The target is a YbaK/aminoacyl-tRNA synthetase-associated domain-containing protein from Sorangium cellulosum: MGAAMADELVSHHVRGFARERPCDFESSDPGAVAGWLEGKLGYAVTVPAVSGARLLGARLCQIGETRTAALMYESGDKPLTVFVPPPGSDAATAARALAGRGVGCTRGPLGNAICARSVEQPVLAVAEVDVAALAPALGRP

The starting design is a 74-residue minibinder: MEETERERQLRERTRFIRSMFEVAPFDEEKRLLFKKLVAGPGGEDDLTEDNRFFVEVFEKAFVEDLAERAAAEQ

Co-folded model of the target and the binder:
Amino acid sequence: MGAAMADELVSHHVRGFARERPCDFESSDPGAVAGWLEGKLGYAVTVPAVSGARLLGARLCQIGETRTAALMYESGDKPLTVFVPPPGSDAATAARALAGRGVGCTRGPLGNAICARSVEQPVLAVAEVDVAALAPALGRP
Amino acid sequence: MEETERERQLRERTRFIRSMFEVAPFDEEKRLLFKKLVAGPGGEDDLTEDNRFFVEVFEKAFVEDLAERAAAEQ
């Protein structure tokens, strides 16, 4: 994963949870969140089950020139962002490259974990946890 | 009886920042990078009240973290 992409993901993660209201749409219902996102963005979003994480809702962000879904979770009292980029975007390509055949992780610029999964729909997860904790949570239902 | 919104935000942001220090020790380079990433694409001129507050909480926590690490080394 390129340094510029990692910086951008971490910037969106920290800025999102720095907001007074982090979510543009607050809901713990994956179906409602997916429906809201598809209506706003024009592409289908599958909300991944993340083990031990509670879905807070979603917001919209821009990665490069691409409007991108950001799913917001709380895992063990810690913020977690899962980006679900549109098909054909640079972020989707980066997610596939990092994920390989399963789940792949790297250390972000602030020492946080950035993990990707590409099965079904590419996603990029960011959290201030050990990769040993985030990778299994992202790879399991 | 109820925690004020400001007190809740302070507690949550302090917890978030402490978790970053736990994952990786911050040196001066990472401190500056954190502030740059919080500022976003518009830079420091584009700081919102929320981002400014978050940076203030970070600066205080960073000083405390340095003191804790220095004490632990002795």

The site spans a target helix from Asp7 to Ala18, the loop after it, and patches around Lys78, Leu110 and Glu128. All structures and binding outcomes here are computed, and none has been measured. Each step alters the current lead, initially the starting design. Residues are the binder's unless assigned to the target.

Ala39, in the second helix, grazes target Arg15. Does A39R give the target a stronger partner?

No, a weaker one is predicted. Arg39 finds no steady contact and the binder shifts, possibly because two positive charges are brought together.

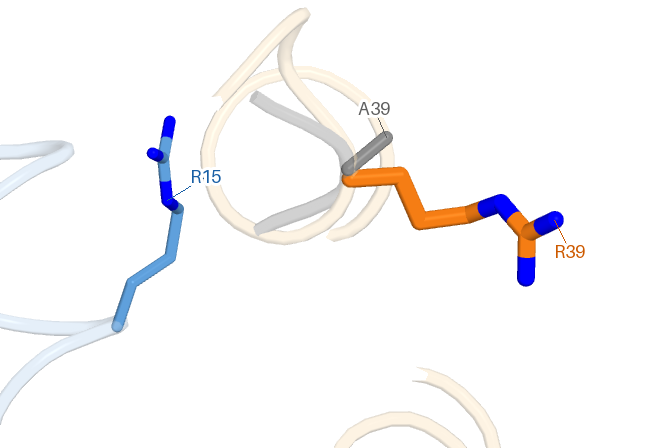
A39R near target Arg15, with the old side chain gray, the new one orange and target residues blue. The close-ups each come from a single predicted structure, whose polar contacts are dashed; the text counts only contacts that most of the models share.

Glu5 lies near target Glu20, Arg15 rests on target Asp77, and Gly40 skims target Ser11 and Arg15. Does E5H/R15Y/G40E leave binding unchanged?

No, predicted binding drops sharply. Glu40 forms a salt bridge with target Arg15, but His5 and Tyr15 make only faint contact. A new charge pair does not guarantee a gain.

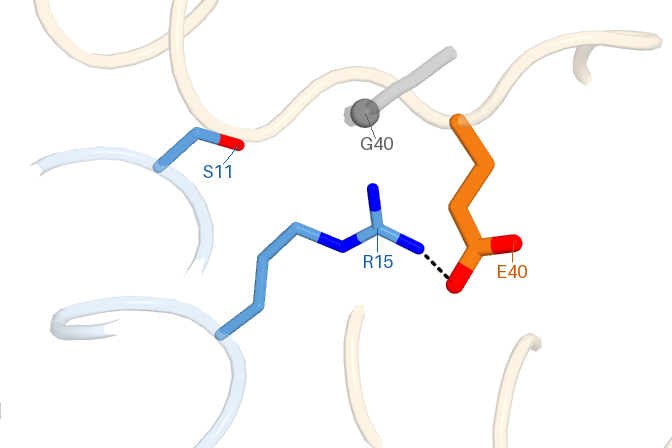
G40E with target Ser11 and Arg15.

Gln9 brushes target Glu20, and the backbone of Val38 hydrogen-bonds to target Arg15. Is Q9V/V38Q predicted to improve on the current lead?

No, it is a long way backward. Val9 meets target Glu20 and Gln38 keeps the backbone bond. A nonpolar group beside a carboxylate may be unfavorable, but neither replacement is tested alone.

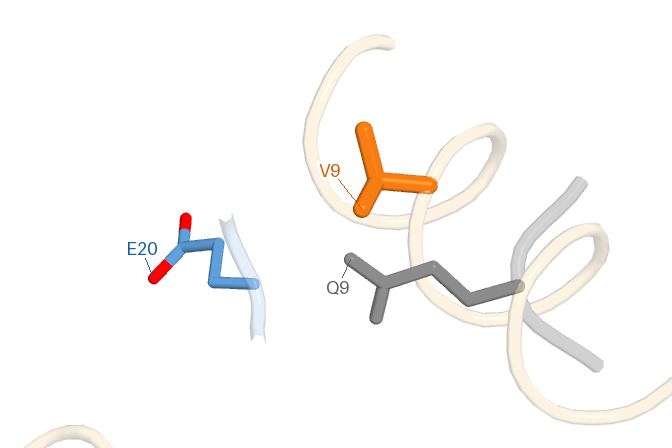
Q9V with target Glu20.

Val23 sits against target Gly111, Glu128 and Val129, Leu37 against target Asp7, Ser11 and Leu110, and Val38 bonds to target Arg15. What would you expect from V23P/L37N/V38I?

Probably much weaker binding, with no reliable placement of the binder. Proline may disrupt the first helix, and asparagine gives up leucine's hydrophobic surface.

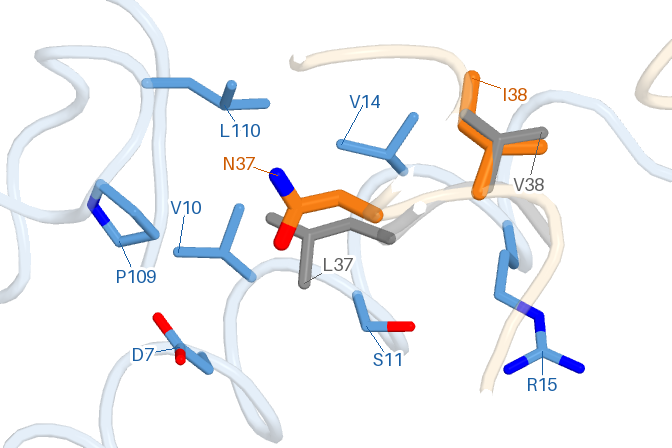
L37N and V38I with target Asp7, Ser11, Val14, Arg15 and Leu110.

Ala24, in a loop, lightly touches target Leu110 and Gly111. Does A24V make a stronger partner?

No, a far weaker one is predicted. Val24 presses on target Gly111, while Phe16 loses target Val14. The branched side chain may be too bulky here, nudging the binder out of place.

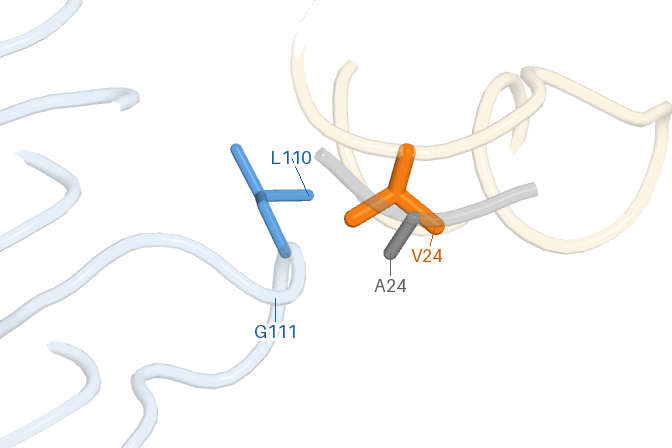
A24V with target Leu110 and Gly111.

Ser19 lies against target Lys78, and Lys30 grazes target Pro109 and Leu110. Is binding unchanged by S19R/K30L?

No, computed binding falls steeply. Leu30 gains no closer contact, and Arg19 sits against target Lys78, where like charges may repel. The starting design remains the lead.

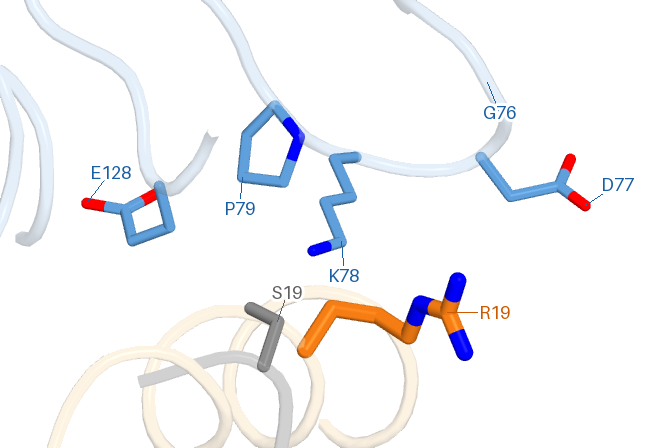
S19R with target Asp77, Lys78, Pro79 and Glu128.

Glu12 has no steady contact, Arg15 rests on target Asp77, and Val23 meets target Gly111, Glu128 and Val129. Is E12R/R15E/V23T an improvement?

Yes, a predicted improvement, and it becomes the current lead. Arg12 hydrogen-bonds to the backbone of target Phe17 and Arg19 and reaches target Pro22. Thr23 bonds to the backbone of target Glu128, while Glu15 has no steady partner. Arginine suits exposed backbone carbonyls, though the credit cannot be divided.

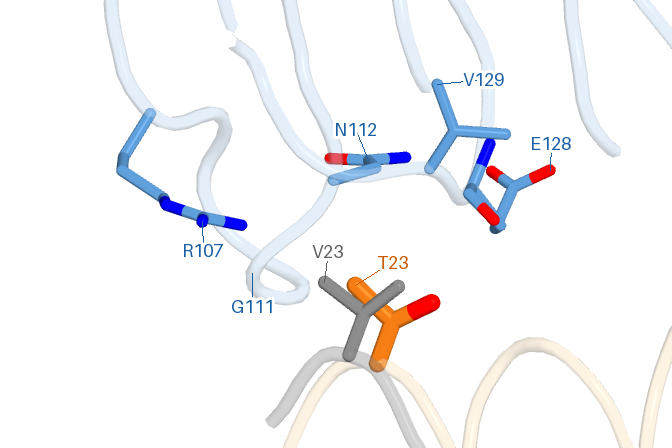
V23T with target Gly111, Glu128 and Val129.

Phe16 nestles among target His13, Val14, Phe17, Pro79 and Glu128. What might F16N do to binding?

Probably weaken it greatly, as the model can no longer dock the binder with confidence. A small polar side chain presumably leaves this largely hydrophobic pocket unfilled.

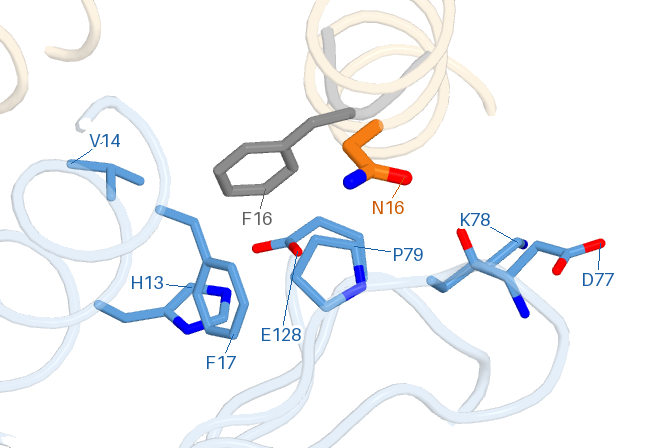
F16N overlaid on the lead's pose, with target His13, Val14, Phe17, Pro79 and Glu128.

Leu33 covers target Pro109 and Leu110. In the third helix, Asp50 meets target Arg19 and the backbone of target Glu20, and Phe54 touches target Ala18. Does L33I/D50E/F54Y yield a stronger partner?

No, a much weaker one is predicted, with no dependable pose. These conservative replacements still alter branching, reach and polarity, and any could be responsible.

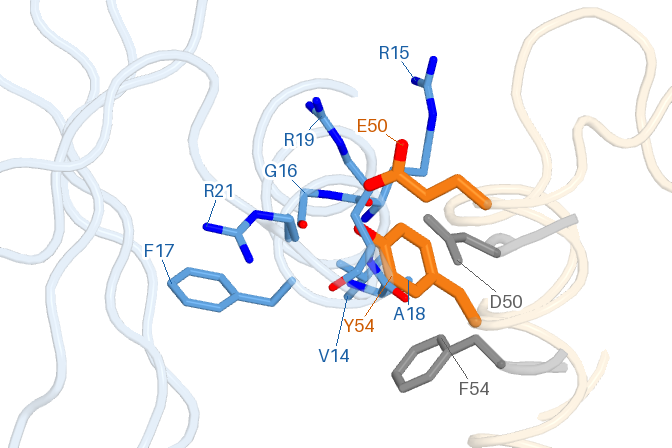
F54Y and D50E overlaid on the lead's pose, with target Val14, Ala18 and Arg19.

Val38 now only skims target Val14 and Arg15. Does V38L leave binding as it is?

No, modelled binding goes down. Leu38 contacts both more fully, but Phe16 loses target His13. Extra bulk here may unsettle the neighboring pocket.

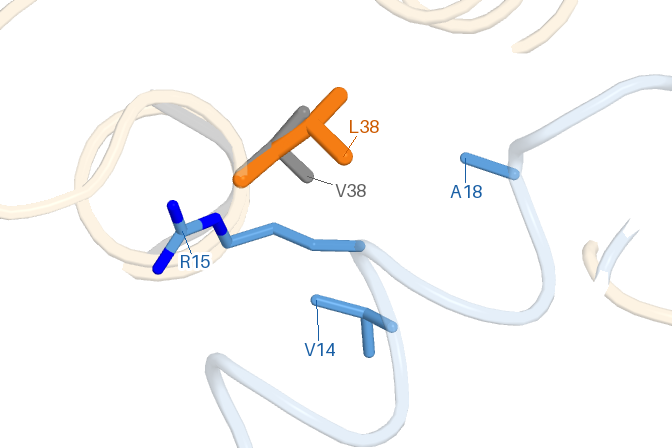
V38L with target Val14, Arg15 and Ala18.

Is L33V, which shortens the leucine lying on target Pro109 and Leu110, expected to be an improvement?

No, a large setback. Val33 touches the same residues, so the contacts do not explain it. Leucine's longer reach or greater preference for helices may matter.

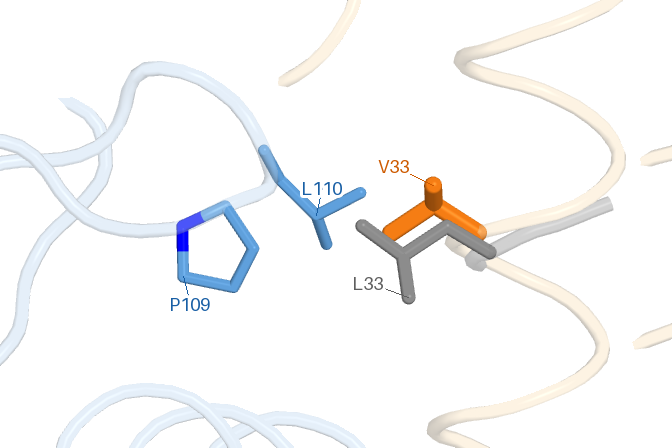
L33V with target Pro109 and Leu110.

Glu22 now just brushes target Lys78, and Leu33 still covers target Pro109 and Leu110. What should E22D/L33W do?

Probably weaken binding severely. Asp22 has no steady contact, and Trp33 trades target Leu110 for target Asp7. Phe16 also loses part of its pocket, suggesting that the large ring displaces the binder.

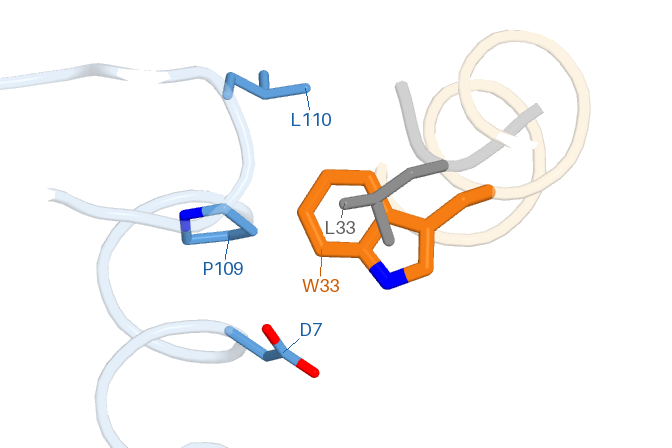
L33W with target Asp7, Pro109 and Leu110.

Arg12 bonds to the backbone of target Phe17 and Arg19, while Phe26 and Phe34 lean on target Leu110. Does R12Q/F26N/F34E offer a stronger partner?

No, a far weaker one is predicted, and its position is uncertain. Stripping hydrophobic cover from target Leu110 while removing the arginine plausibly loosens both ends of the interface.

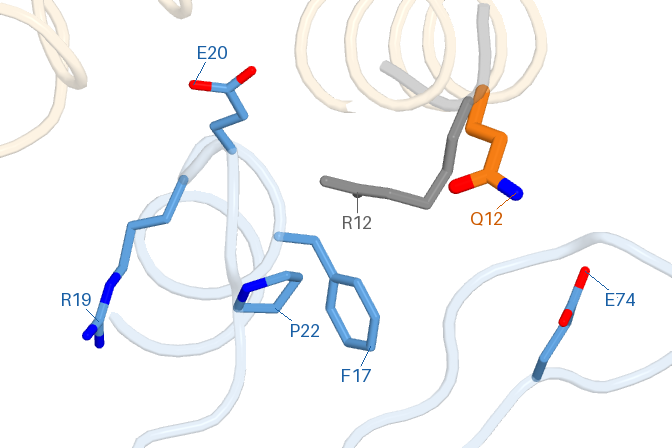
R12Q overlaid on the lead's pose, with target Phe17, Arg19, Glu20 and Pro22.

Besides Arg12's backbone bonds, the lead has Lys30 on target Leu110 and Leu33 on target Pro109 and Leu110. Does R12D/K30N/L33Y leave binding unchanged?

No, predicted binding plunges, and no trustworthy complex emerges. Aspartate cannot donate arginine's hydrogen bonds, and tyrosine may fit poorly in leucine's place.

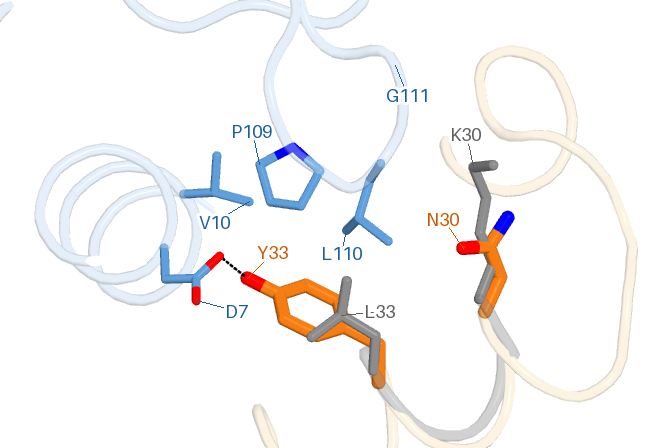
L33Y and K30N with target Asp7, Pro109 and Leu110.

Is F16Y, adding a hydroxyl to the ring among target His13, Val14, Phe17, Pro79 and Glu128, predicted to be an improvement?

No, it is a setback. Tyr16 hydrogen-bonds to target His13 and Glu128 but loses target Val14. The pocket seems to favor a purely nonpolar ring over added hydrogen bonds.

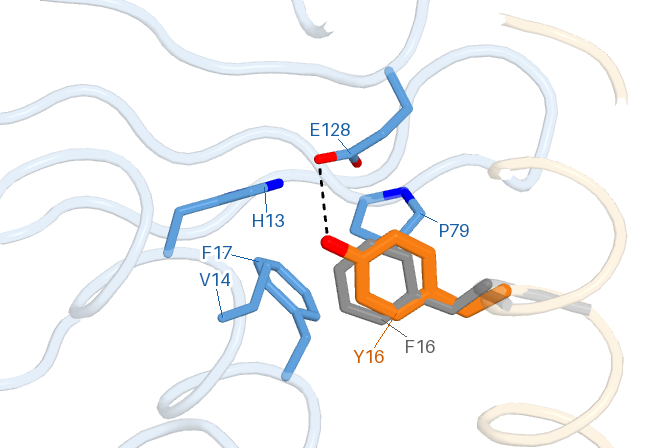
F16Y with target His13, Val14, Phe17, Pro79 and Glu128.

Arg13 bonds to the backbone of target Ala18 and rests against target Glu20. What would you expect of R13L?

Probably stronger binding, and this becomes the current lead. Leu13 only grazes target Phe17 and Ala18, but Gln9 takes over the backbone bond and Glu5 pairs with target Arg21. Removing the long arginine may let its neighbors settle.

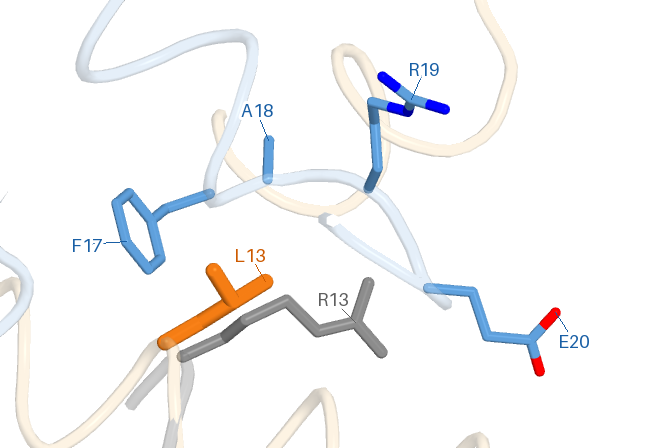
R13L with target Phe17, Ala18, Arg19 and Glu20.

Thr23 bonds to the backbone of target Glu128, and Asn51 skims target Arg15 and Ala18. Does T23V/N51E make a stronger partner?

Yes, a stronger one is predicted, and both replacements carry forward. The restored Val23 contacts target Glu128 and Val129, Glu51 forms a salt bridge with target Arg15, and Glu22 regains its bridge to target Lys78. Complementary charges may help, though neither replacement is isolated.

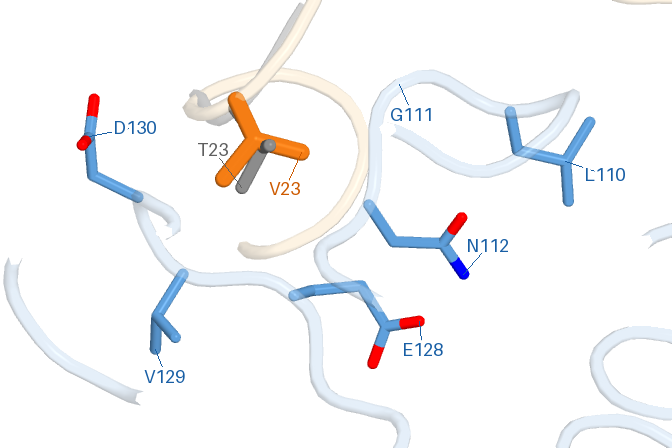
T23V with target Gly111, Glu128 and Val129.

Glu5 lies against the like-charged target Glu20, and Leu13 grazes target Phe17 and Ala18. Is binding unchanged by E5K/L13D?

Yes, about the same by prediction, so the lead stays. Lys5 still touches target Glu20, and Asp13 makes little contact. Arg8 gains a salt bridge to target Glu20 while Gln9 loses its backbone bond, changes that may cancel.

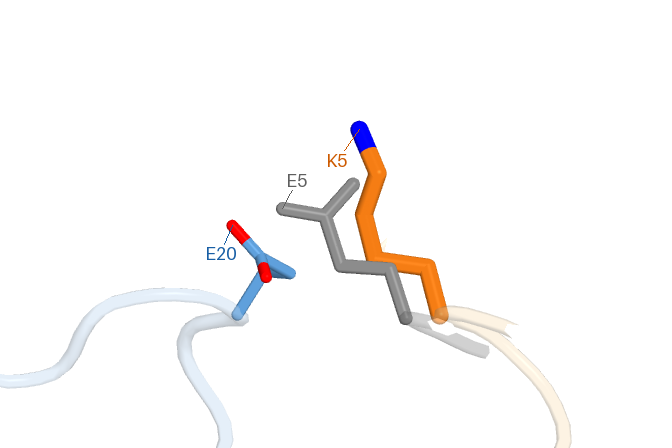
E5K with target Glu20.

Which design comes out best overall?

The one carrying E12R/R13L/R15E/N51E, predicted to bind far better than the start: MEETERERQLRRLTEFIRSMFEVAPFDEEKRLLFKKLVAGPGGEDDLTEDERFFVEVFEKAFVEDLAERAAAEQ

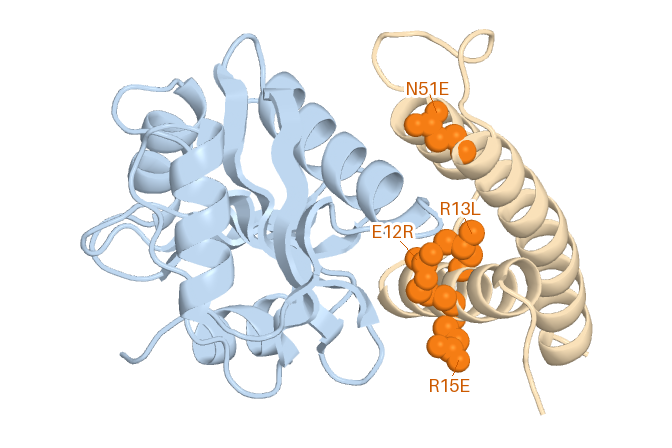
The final complex, with the target pale blue, the binder pale orange and side chains that differ from the start as orange spheres.

What does this target want from a binder?

The predictions favor two hydrophobic anchors. Phe16 fills the pocket by target Val14, Phe17 and Pro79, while Phe26, Leu33, Phe34 and Leu37 gather around target Leu110. The evidence is firmest for Phe16 and Leu33, where even similar side chains fare worse. Val23 and Phe54 extend the nonpolar contact.

At the edges, the predictions favor Arg12, Gln9 and Asp50 bonding to the target backbone from Phe17 to Glu20, with Glu22 and Glu51 facing target Lys78 and Arg15, though none is tested alone. Position 13 does better with leucine than arginine, despite making little contact.

The predictions argue against extra bulk at 24 and 38, polar groups at 16, and arginine at 39 or, less certainly, 19, both near positive target residues. New contacts appear to be of little use when they disturb the anchors.